# Editing a nanobody against an ImmA/IrrE family metallo-endopeptidase

The target was an ImmA/IrrE family metallo-endopeptidase from Corynebacterium.

Target sequence: MTNDDLHQLADQLGVTITTHDRGPKGWYHHHTRTISLRSDLRAANYRCTLAHELGHALAGDVPTGIAHFDQRAERAADMTAANMLISHAEYAAAEALYGAHPGAIARELGVTTHILAVWRDTYERQRT

Starting nanobody, numbered sequentially along its chain: QVQLVESGGGLVQAGGSLRLSCAASGSDSPFPIMGWYRQAPGKQRELVAAINLMGSTNYADSVKGRFTISRGNAKNTVYLQMNSLSVEDTAVYYCAATRLFDPDVLLPESDIAYWGQGTQVTVSS

Folding the sequences together gives this model.
Amino acid sequence: MTNDDLHQLADQLGVTITTHDRGPKGWYHHHTRTISLRSDLRAANYRCTLAHELGHALAGDVPTGIAHFDQRAERAADMTAANMLISHAEYAAAEALYGAHPGAIARELGVTTHILAVWRDTYERQRT
Amino acid sequence: QVQLVESGGGLVQAGGSLRLSCAASGSDSPFPIMGWYRQAPGKQRELVAAINLMGSTNYADSVKGRFTISRGNAKNTVYLQMNSLSVEDTAVYYCAATRLFDPDVLLPESDIAYWGQGTQVTVSS
């Protein structure tokens, strides 16, 4: 999905996107249906952070304050972001061009190496 | 409590049309993918059509060009317009919804969080 596709998904969910200058890359507040993105995010970091926060919006996540549950919610948001941003066809084409080199594949797909790693782990588990 | 309620099933002659509806209640967020499965007597349940929040669709080969899935204004309502019906379309049709998003609109049974009770479609020759 492109940045325009991600913004369209936010509109379909009734989610407002805003910015902040300092602190974490992004956050989602469910009671106001608001995503905030740090203003210094570049192309791949912007896409991956926005997709991650949309993962929280799709799940209706609210922080519990309990580390175990909040960490599971963060992993689920990462898995959702990976599925939004990487198709099997796109990954296969990038791997054919660059081999199994995570940095080159992530650059080709326009994602962070973290999201690529999440996608590869999730995809292999679903296929087996 | 989430509930999916189907309507619009019935008896129709071959070559005819029906429109199925499914309304989801009890969720404060739209489902990422909603769709339709069907099960004919003595056969396995099969995907008919699915649609995601972006409006992308996935159809079984047997219904392409005859069936159209769409989303209502409420976003947790989906419709299945079934045209050019044949006796082989006779089945119970089930609404299905998942909490997982997929841009390719994959809706495997293992990902389905909620099912409707089903509505009978009978096509007579």

All structures and binding outcomes here were computational predictions, and none was measured.

## P32S/L53K

The variant P32S/L53K scored far below the starting design, which remained the incumbent, the best design so far. Originally, P32 in CDR1 rested on target L58, and L53 in CDR2 lay against target L9 and L13. The variant could not be placed reliably on the target. Polar or charged groups probably suited these helical leucines poorly, though either edit could have caused the drop.

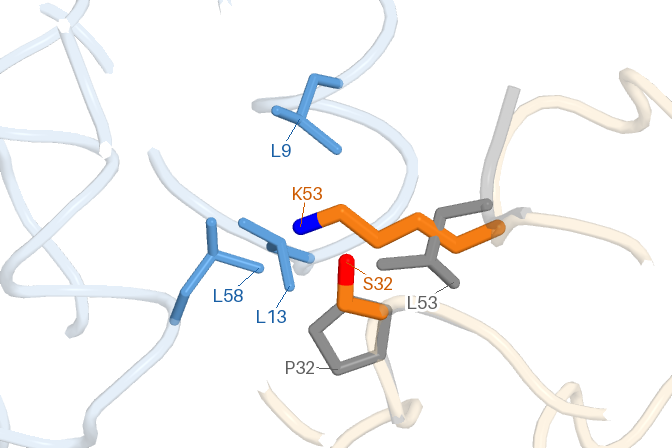
P32S/L53K laid onto the earlier design's pose near target L9, L13 and L58, with old side chains gray, new ones orange and target residues blue. Throughout, dashed lines are the polar contacts of just the one model drawn; some don't hold up in repeat predictions, and the text doesn't count them.

## F101L/D104K

Editing CDR3 with F101L/D104K gave a variant that scored far below the incumbent. The binder's F101 had packed against target M1 and M84, while D104 only grazed target S87. No dependable binding mode emerged. Leucine may have covered the methionines less well than a phenyl ring, but the charge reversal at 104 could also have mattered.

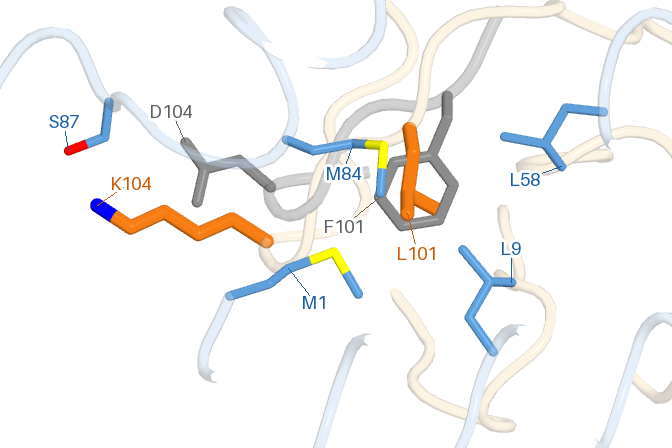
F101L/D104K beside target M1, L9, L58, M84 and S87.

## P32V

On its own, P32V scored below the incumbent. The proline had touched target L58, and with valine the binder's placement became uncertain. Being hydrophobic was evidently not enough here. Valine branches close to the backbone and may have crowded the site or reshaped CDR1.

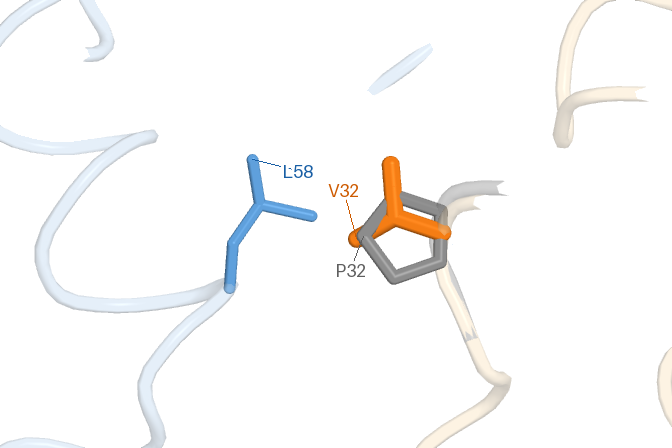
P32V next to target L58.

## F101V/D104Y

The CDR3 pair F101V/D104Y came out far below the incumbent, with no trustworthy model of the complex. Valine was probably too short to span target M1 and M84 as F101 had. At 104, a bulky tyrosine replaced a small acid that had just reached target S87, so the loss could not be assigned to one edit.

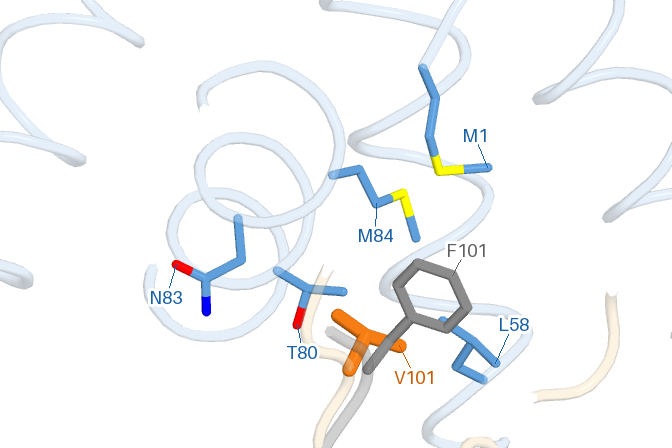
F101V laid onto the earlier design's pose among target M1, L58, T80, N83 and M84.

## P30Q

With P30Q, the design scored below the incumbent. P30 in CDR1 had leaned on target L13, and the edited complex was too uncertain to assign contacts. Glutamine is flexible and polar, so it plausibly gave up both a nonpolar contact and proline's restraint on the loop.

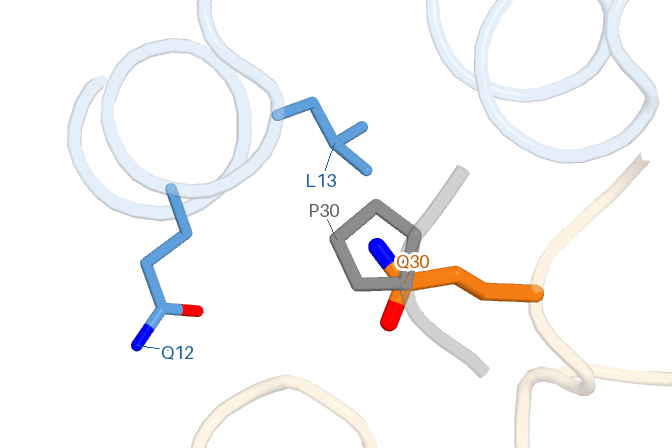
P30Q near target Q12 and L13.

## M54W/F101H

Together, M54W/F101H scored far below the incumbent. M54 in CDR2 had nestled among target M1, D5, Q8 and L9, and F101 in CDR3 had covered target M1 and M84. The variant found no convincing position. Rigid tryptophan may not have fitted where methionine could bend, and histidine offered a more polar ring to a greasy patch. Either could have been responsible.

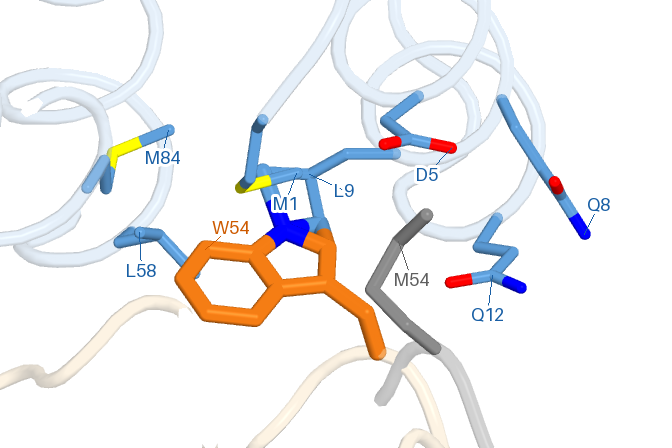
M54W among target M1, D5, Q8, L9, Q12, L58 and M84.

## S29L/P103A

The variant S29L/P103A scored about level with the incumbent and was not kept. S29 in CDR1 had brushed target H30, R33, A57 and L58, whereas leucine made no lasting contact. In CDR3, alanine traded proline's packing against target M1 and M84 for a backbone-to-backbone hydrogen bond with target N83. Unlike proline, alanine has a backbone NH to donate, which probably allowed this bond.

Nearby, binder D102 met target N83, and D104 settled against target S87 and hydrogen-bonded to the backbone of target H88. Binder D28, however, lost its backbone hydrogen bond to target R33. The gains and losses seem to have cancelled.

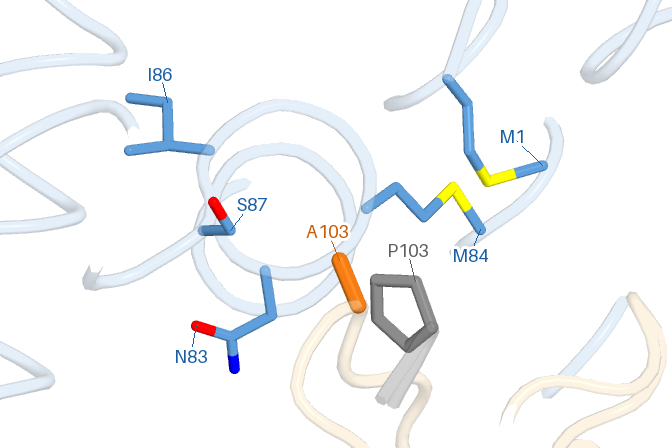
P103A beside target M1, N83, M84, I86 and S87.

## D28Y/D104Y

Replacing two aspartates in D28Y/D104Y put the design below the incumbent. D28 in CDR1 had hydrogen-bonded to target H30 and made a backbone hydrogen bond to target R33, while D104 in CDR3 lay at the edge of target S87. The new contacts could not be read with confidence. A small acid may have suited the histidine and arginine better than a large ring, but the two edits were not separated.

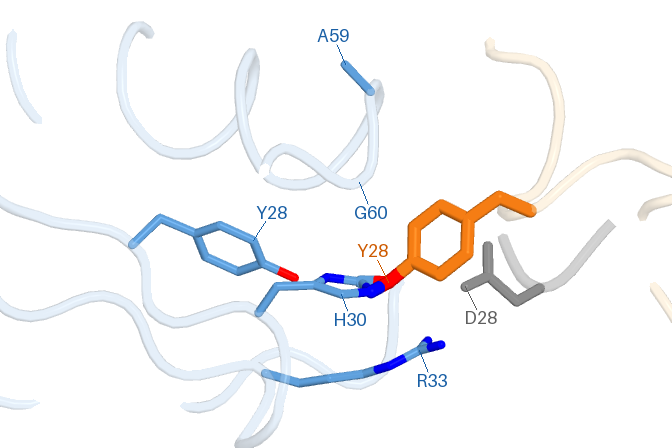
The binder's D28Y near the target's own Y28, H30, R33, A59 and G60.

## P103R

P103R scored roughly the same as the incumbent, which stayed in place. Where proline had touched target M1 and M84, arginine lay against target M84 and S87, hydrogen-bonded to the backbone of L85 and formed a salt bridge with E90. The backbone bond with target N83 appeared again, as did binder D104's contacts with target S87 and H88. These additions brought no clear benefit, perhaps because ordering and partly desolvating a long charged side chain has a cost.

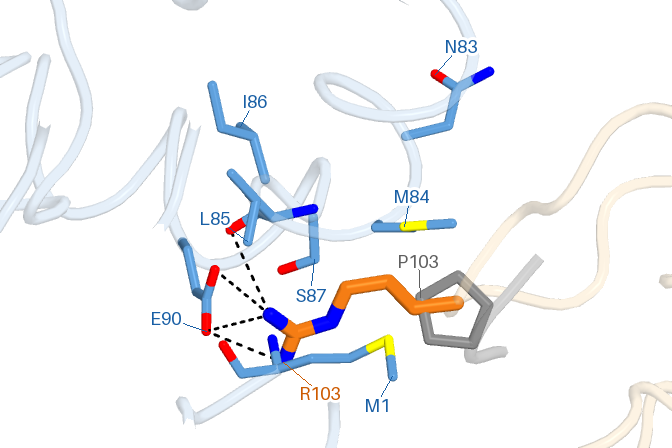
P103R with target M1, N83, M84, L85, I86, S87 and E90.

## S29T/P103T

The pair S29T/P103T scored above the incumbent, and both edits were carried forward. In CDR1, T29 replaced serine's glancing contacts with a hydrogen bond to the backbone of target L58. In CDR3, T103 gave up target M1, kept M84, added S87 and paired backbones with N83. Binder F101 also gained a backbone hydrogen bond to target N83, and D104 engaged target S87 and the backbone of H88.

Threonine may have freed the backbone while offering more packing than alanine and less bulk than arginine. Neither edit was tried alone, so the credit belonged to the pair.

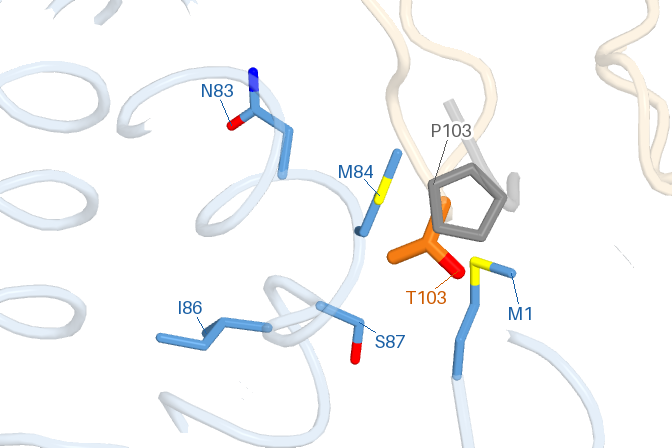
P103T against target M1, N83, M84, I86 and S87.

## L106P

Added to the new incumbent, L106P scored about even with it and was dropped. L106 in CDR3 had only skimmed target H88 and Q126, and proline made no consistent contact. Binder D102 gained packing on target N83, while P32 lost target L58 and F101 lost its backbone bond to target N83. The side chain at 106 appeared to be peripheral.

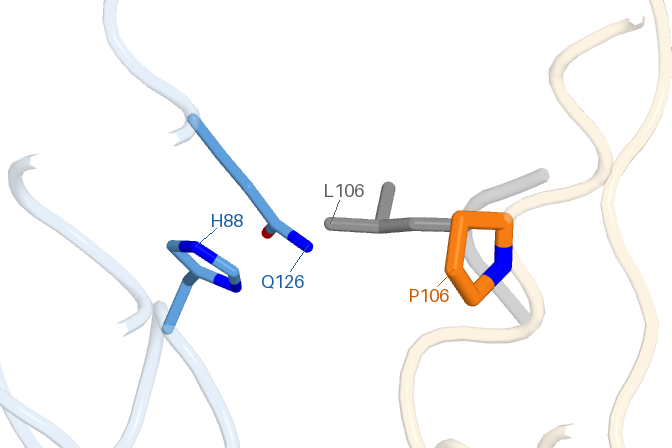
L106P near target H88 and Q126.

## T103R

T103R fell below the incumbent. Arginine kept threonine's backbone bond with target N83 and its contact with M84, but lost S87. It added packing against target M1 and L85, a hydrogen bond to the L85 backbone and a salt bridge with E90. The contacts alone did not explain the decline. As with P103R, the cost of holding arginine in place may have eaten up its gains.

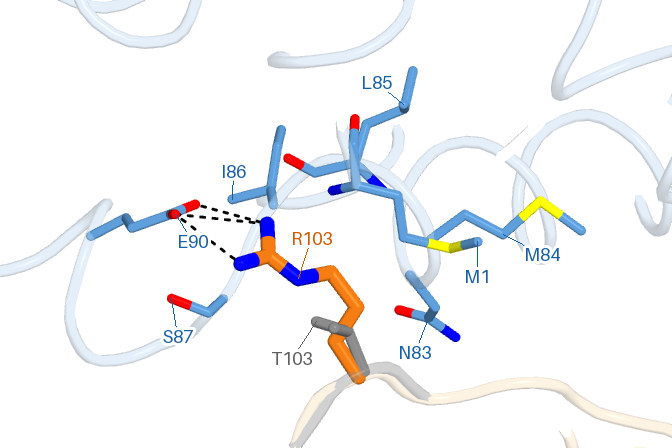
T103R with target M1, N83, M84, L85, I86, S87 and E90.

## P32A

The CDR1 edit P32A scored far above the incumbent and was carried forward with S29T/P103T. Alanine rested on target L58 just as proline had. Elsewhere, binder F101 reached target L9 but lost its backbone bond to target N83, and T29 lost its hydrogen bond to target L58.

These shifts did not readily account for so large a gain. A small side chain without proline's ring may have let the loops settle better onto the nonpolar surface. That reading fitted the decline with bulkier valine, while serine had been tried only alongside L53K.

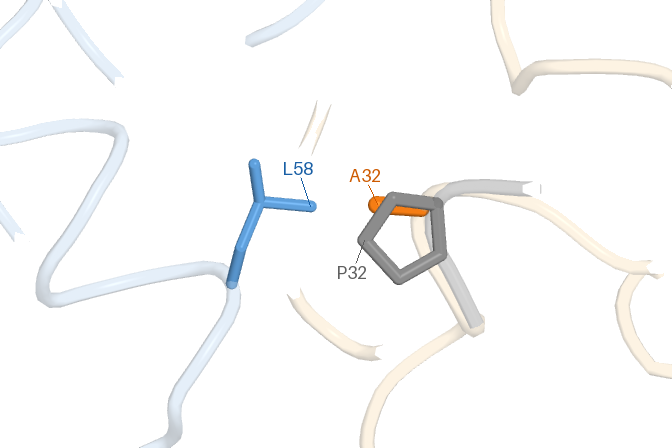
P32A next to target L58.

## R99N

With R99N in CDR3, the variant scored below the new incumbent. Both arginine and asparagine touched target A59. Binder T29 gained a hydrogen bond to target R33, but F101 lost target L9. The longer arginine may have helped to position CDR3, making its contribution partly indirect.

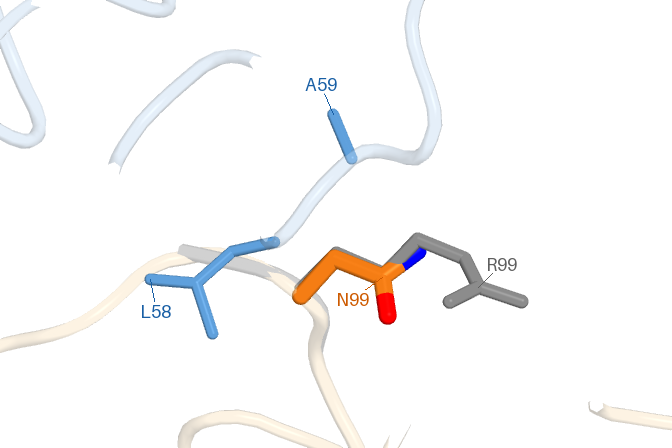
R99N beside target L58 and A59.

## F101L/D104Q

F101L/D104Q landed far below the incumbent. Leucine kept phenylalanine's contacts with target L9 and M84 but exchanged M1 for L58. D104 had lain against target S87 and hydrogen-bonded to both the backbone and side chain of H88, and glutamine held none of these contacts.

The disturbance spread. Binder T103 lost its backbone pairing with target N83, A32 left target L58, and L53 lost a backbone bond to target Q12 while gaining L13. CDR3 seemed to have loosened its hold, though once again the effects of 101 and 104 could not be separated.

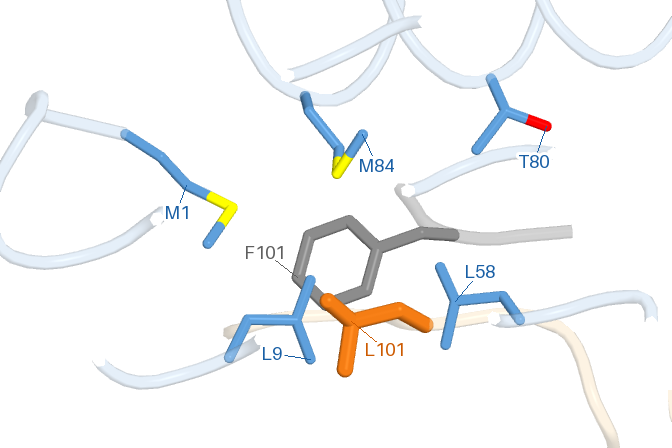
F101L among target M1, L9, L58, T80 and M84.

## M54F/P108Q

The combination M54F/P108Q scored far below the incumbent. In CDR2, phenylalanine touched the same target residues as methionine: M1, D5, Q8 and L9. In CDR3, Q108 reached target Q126, where proline had made no stable contact, and framework K75 met target Q12. However, binder L53 lost its backbone bond to target Q12, F101 lost target L9 and T103 lost target M84. The ring may have displaced its neighbours, or removing the proline may have reshaped CDR3.

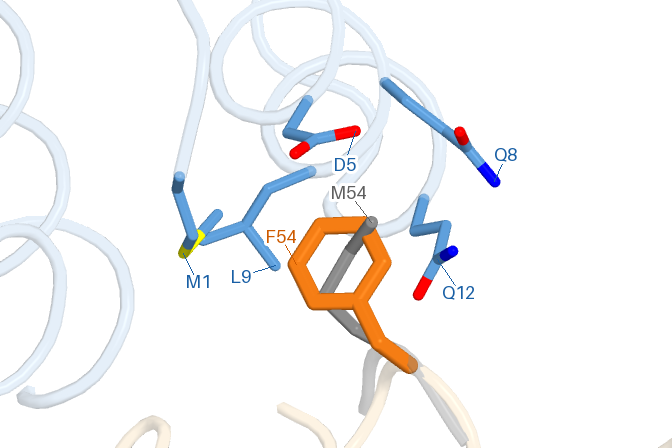
M54F against target M1, D5, Q8, L9 and Q12.

## M54Y

Alone, M54Y scored far below the incumbent. Tyrosine touched and hydrogen-bonded to target D5 but abandoned methionine's contacts with target M1, Q8 and L9. Framework K75 again met target Q12. A new hydrogen bond apparently could not replace the close fit of a flexible, nonpolar side chain, in keeping with the other aromatic variants at 54.

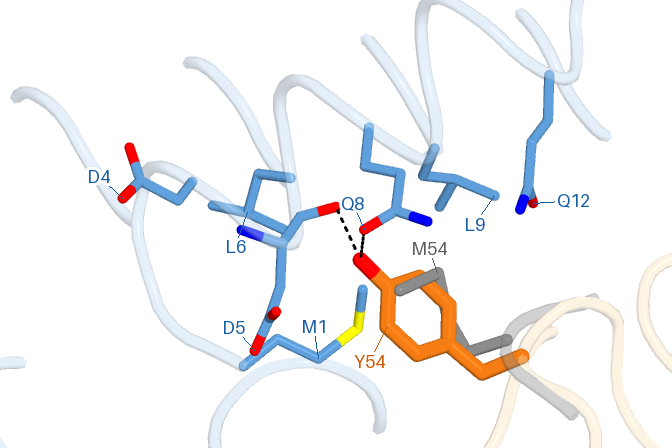
M54Y near target M1, D4, D5, L6, Q8, L9 and Q12.

## The final design and what the target wanted

The best design carried S29T/P32A/P103T. It scored far above the start, and its interface was predicted with confidence.

Final sequence: QVQLVESGGGLVQAGGSLRLSCAASGSDTPFAIMGWYRQAPGKQRELVAAINLMGSTNYADSVKGRFTISRGNAKNTVYLQMNSLSVEDTAVYYCAATRLFDTDVLLPESDIAYWGQGTQVTVSS

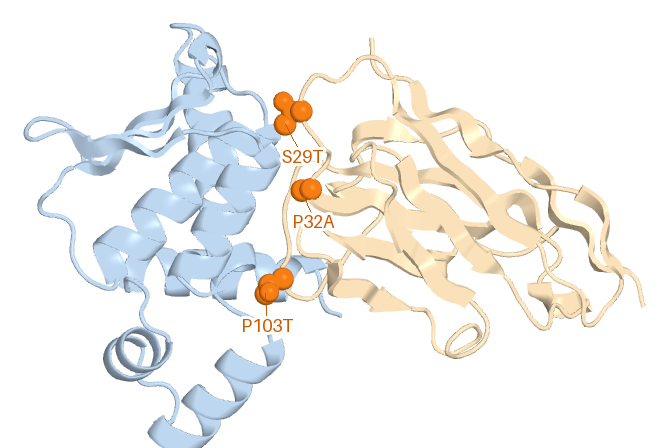
The whole final complex, with the target pale blue, the binder pale orange and the side chains that differ from the start as orange spheres.

The predictions favored a closely fitted nonpolar core. Flexible M54 lay among target M1, D5, Q8 and L9, L53 covered target L9, and aromatic F101 spanned target M1, L9 and M84. In CDR1 they favored proline at 30 against target L13 and, most clearly, a small alanine at 32 against target L58, which T29 also touched.

Around that core, they favored mostly short polar side chains. Threonine at 103 paired backbones with target N83 and packed against M84 and S87, aspartate at 104 bonded to target H88, and aspartate at 28 formed a salt bridge with target R33. At 99, arginine was preferred to asparagine. The evidence for binder positions 28, 29, 53, 101 and 104 came only from paired edits and was less certain.

The predictions argued against aromatic rings at 54, valine at 32, glutamine at 30, and replacing F101 and D104 together. They also gave no reward for extra contacts as such, since arginine at 103 reached more of the target than threonine and still scored below it.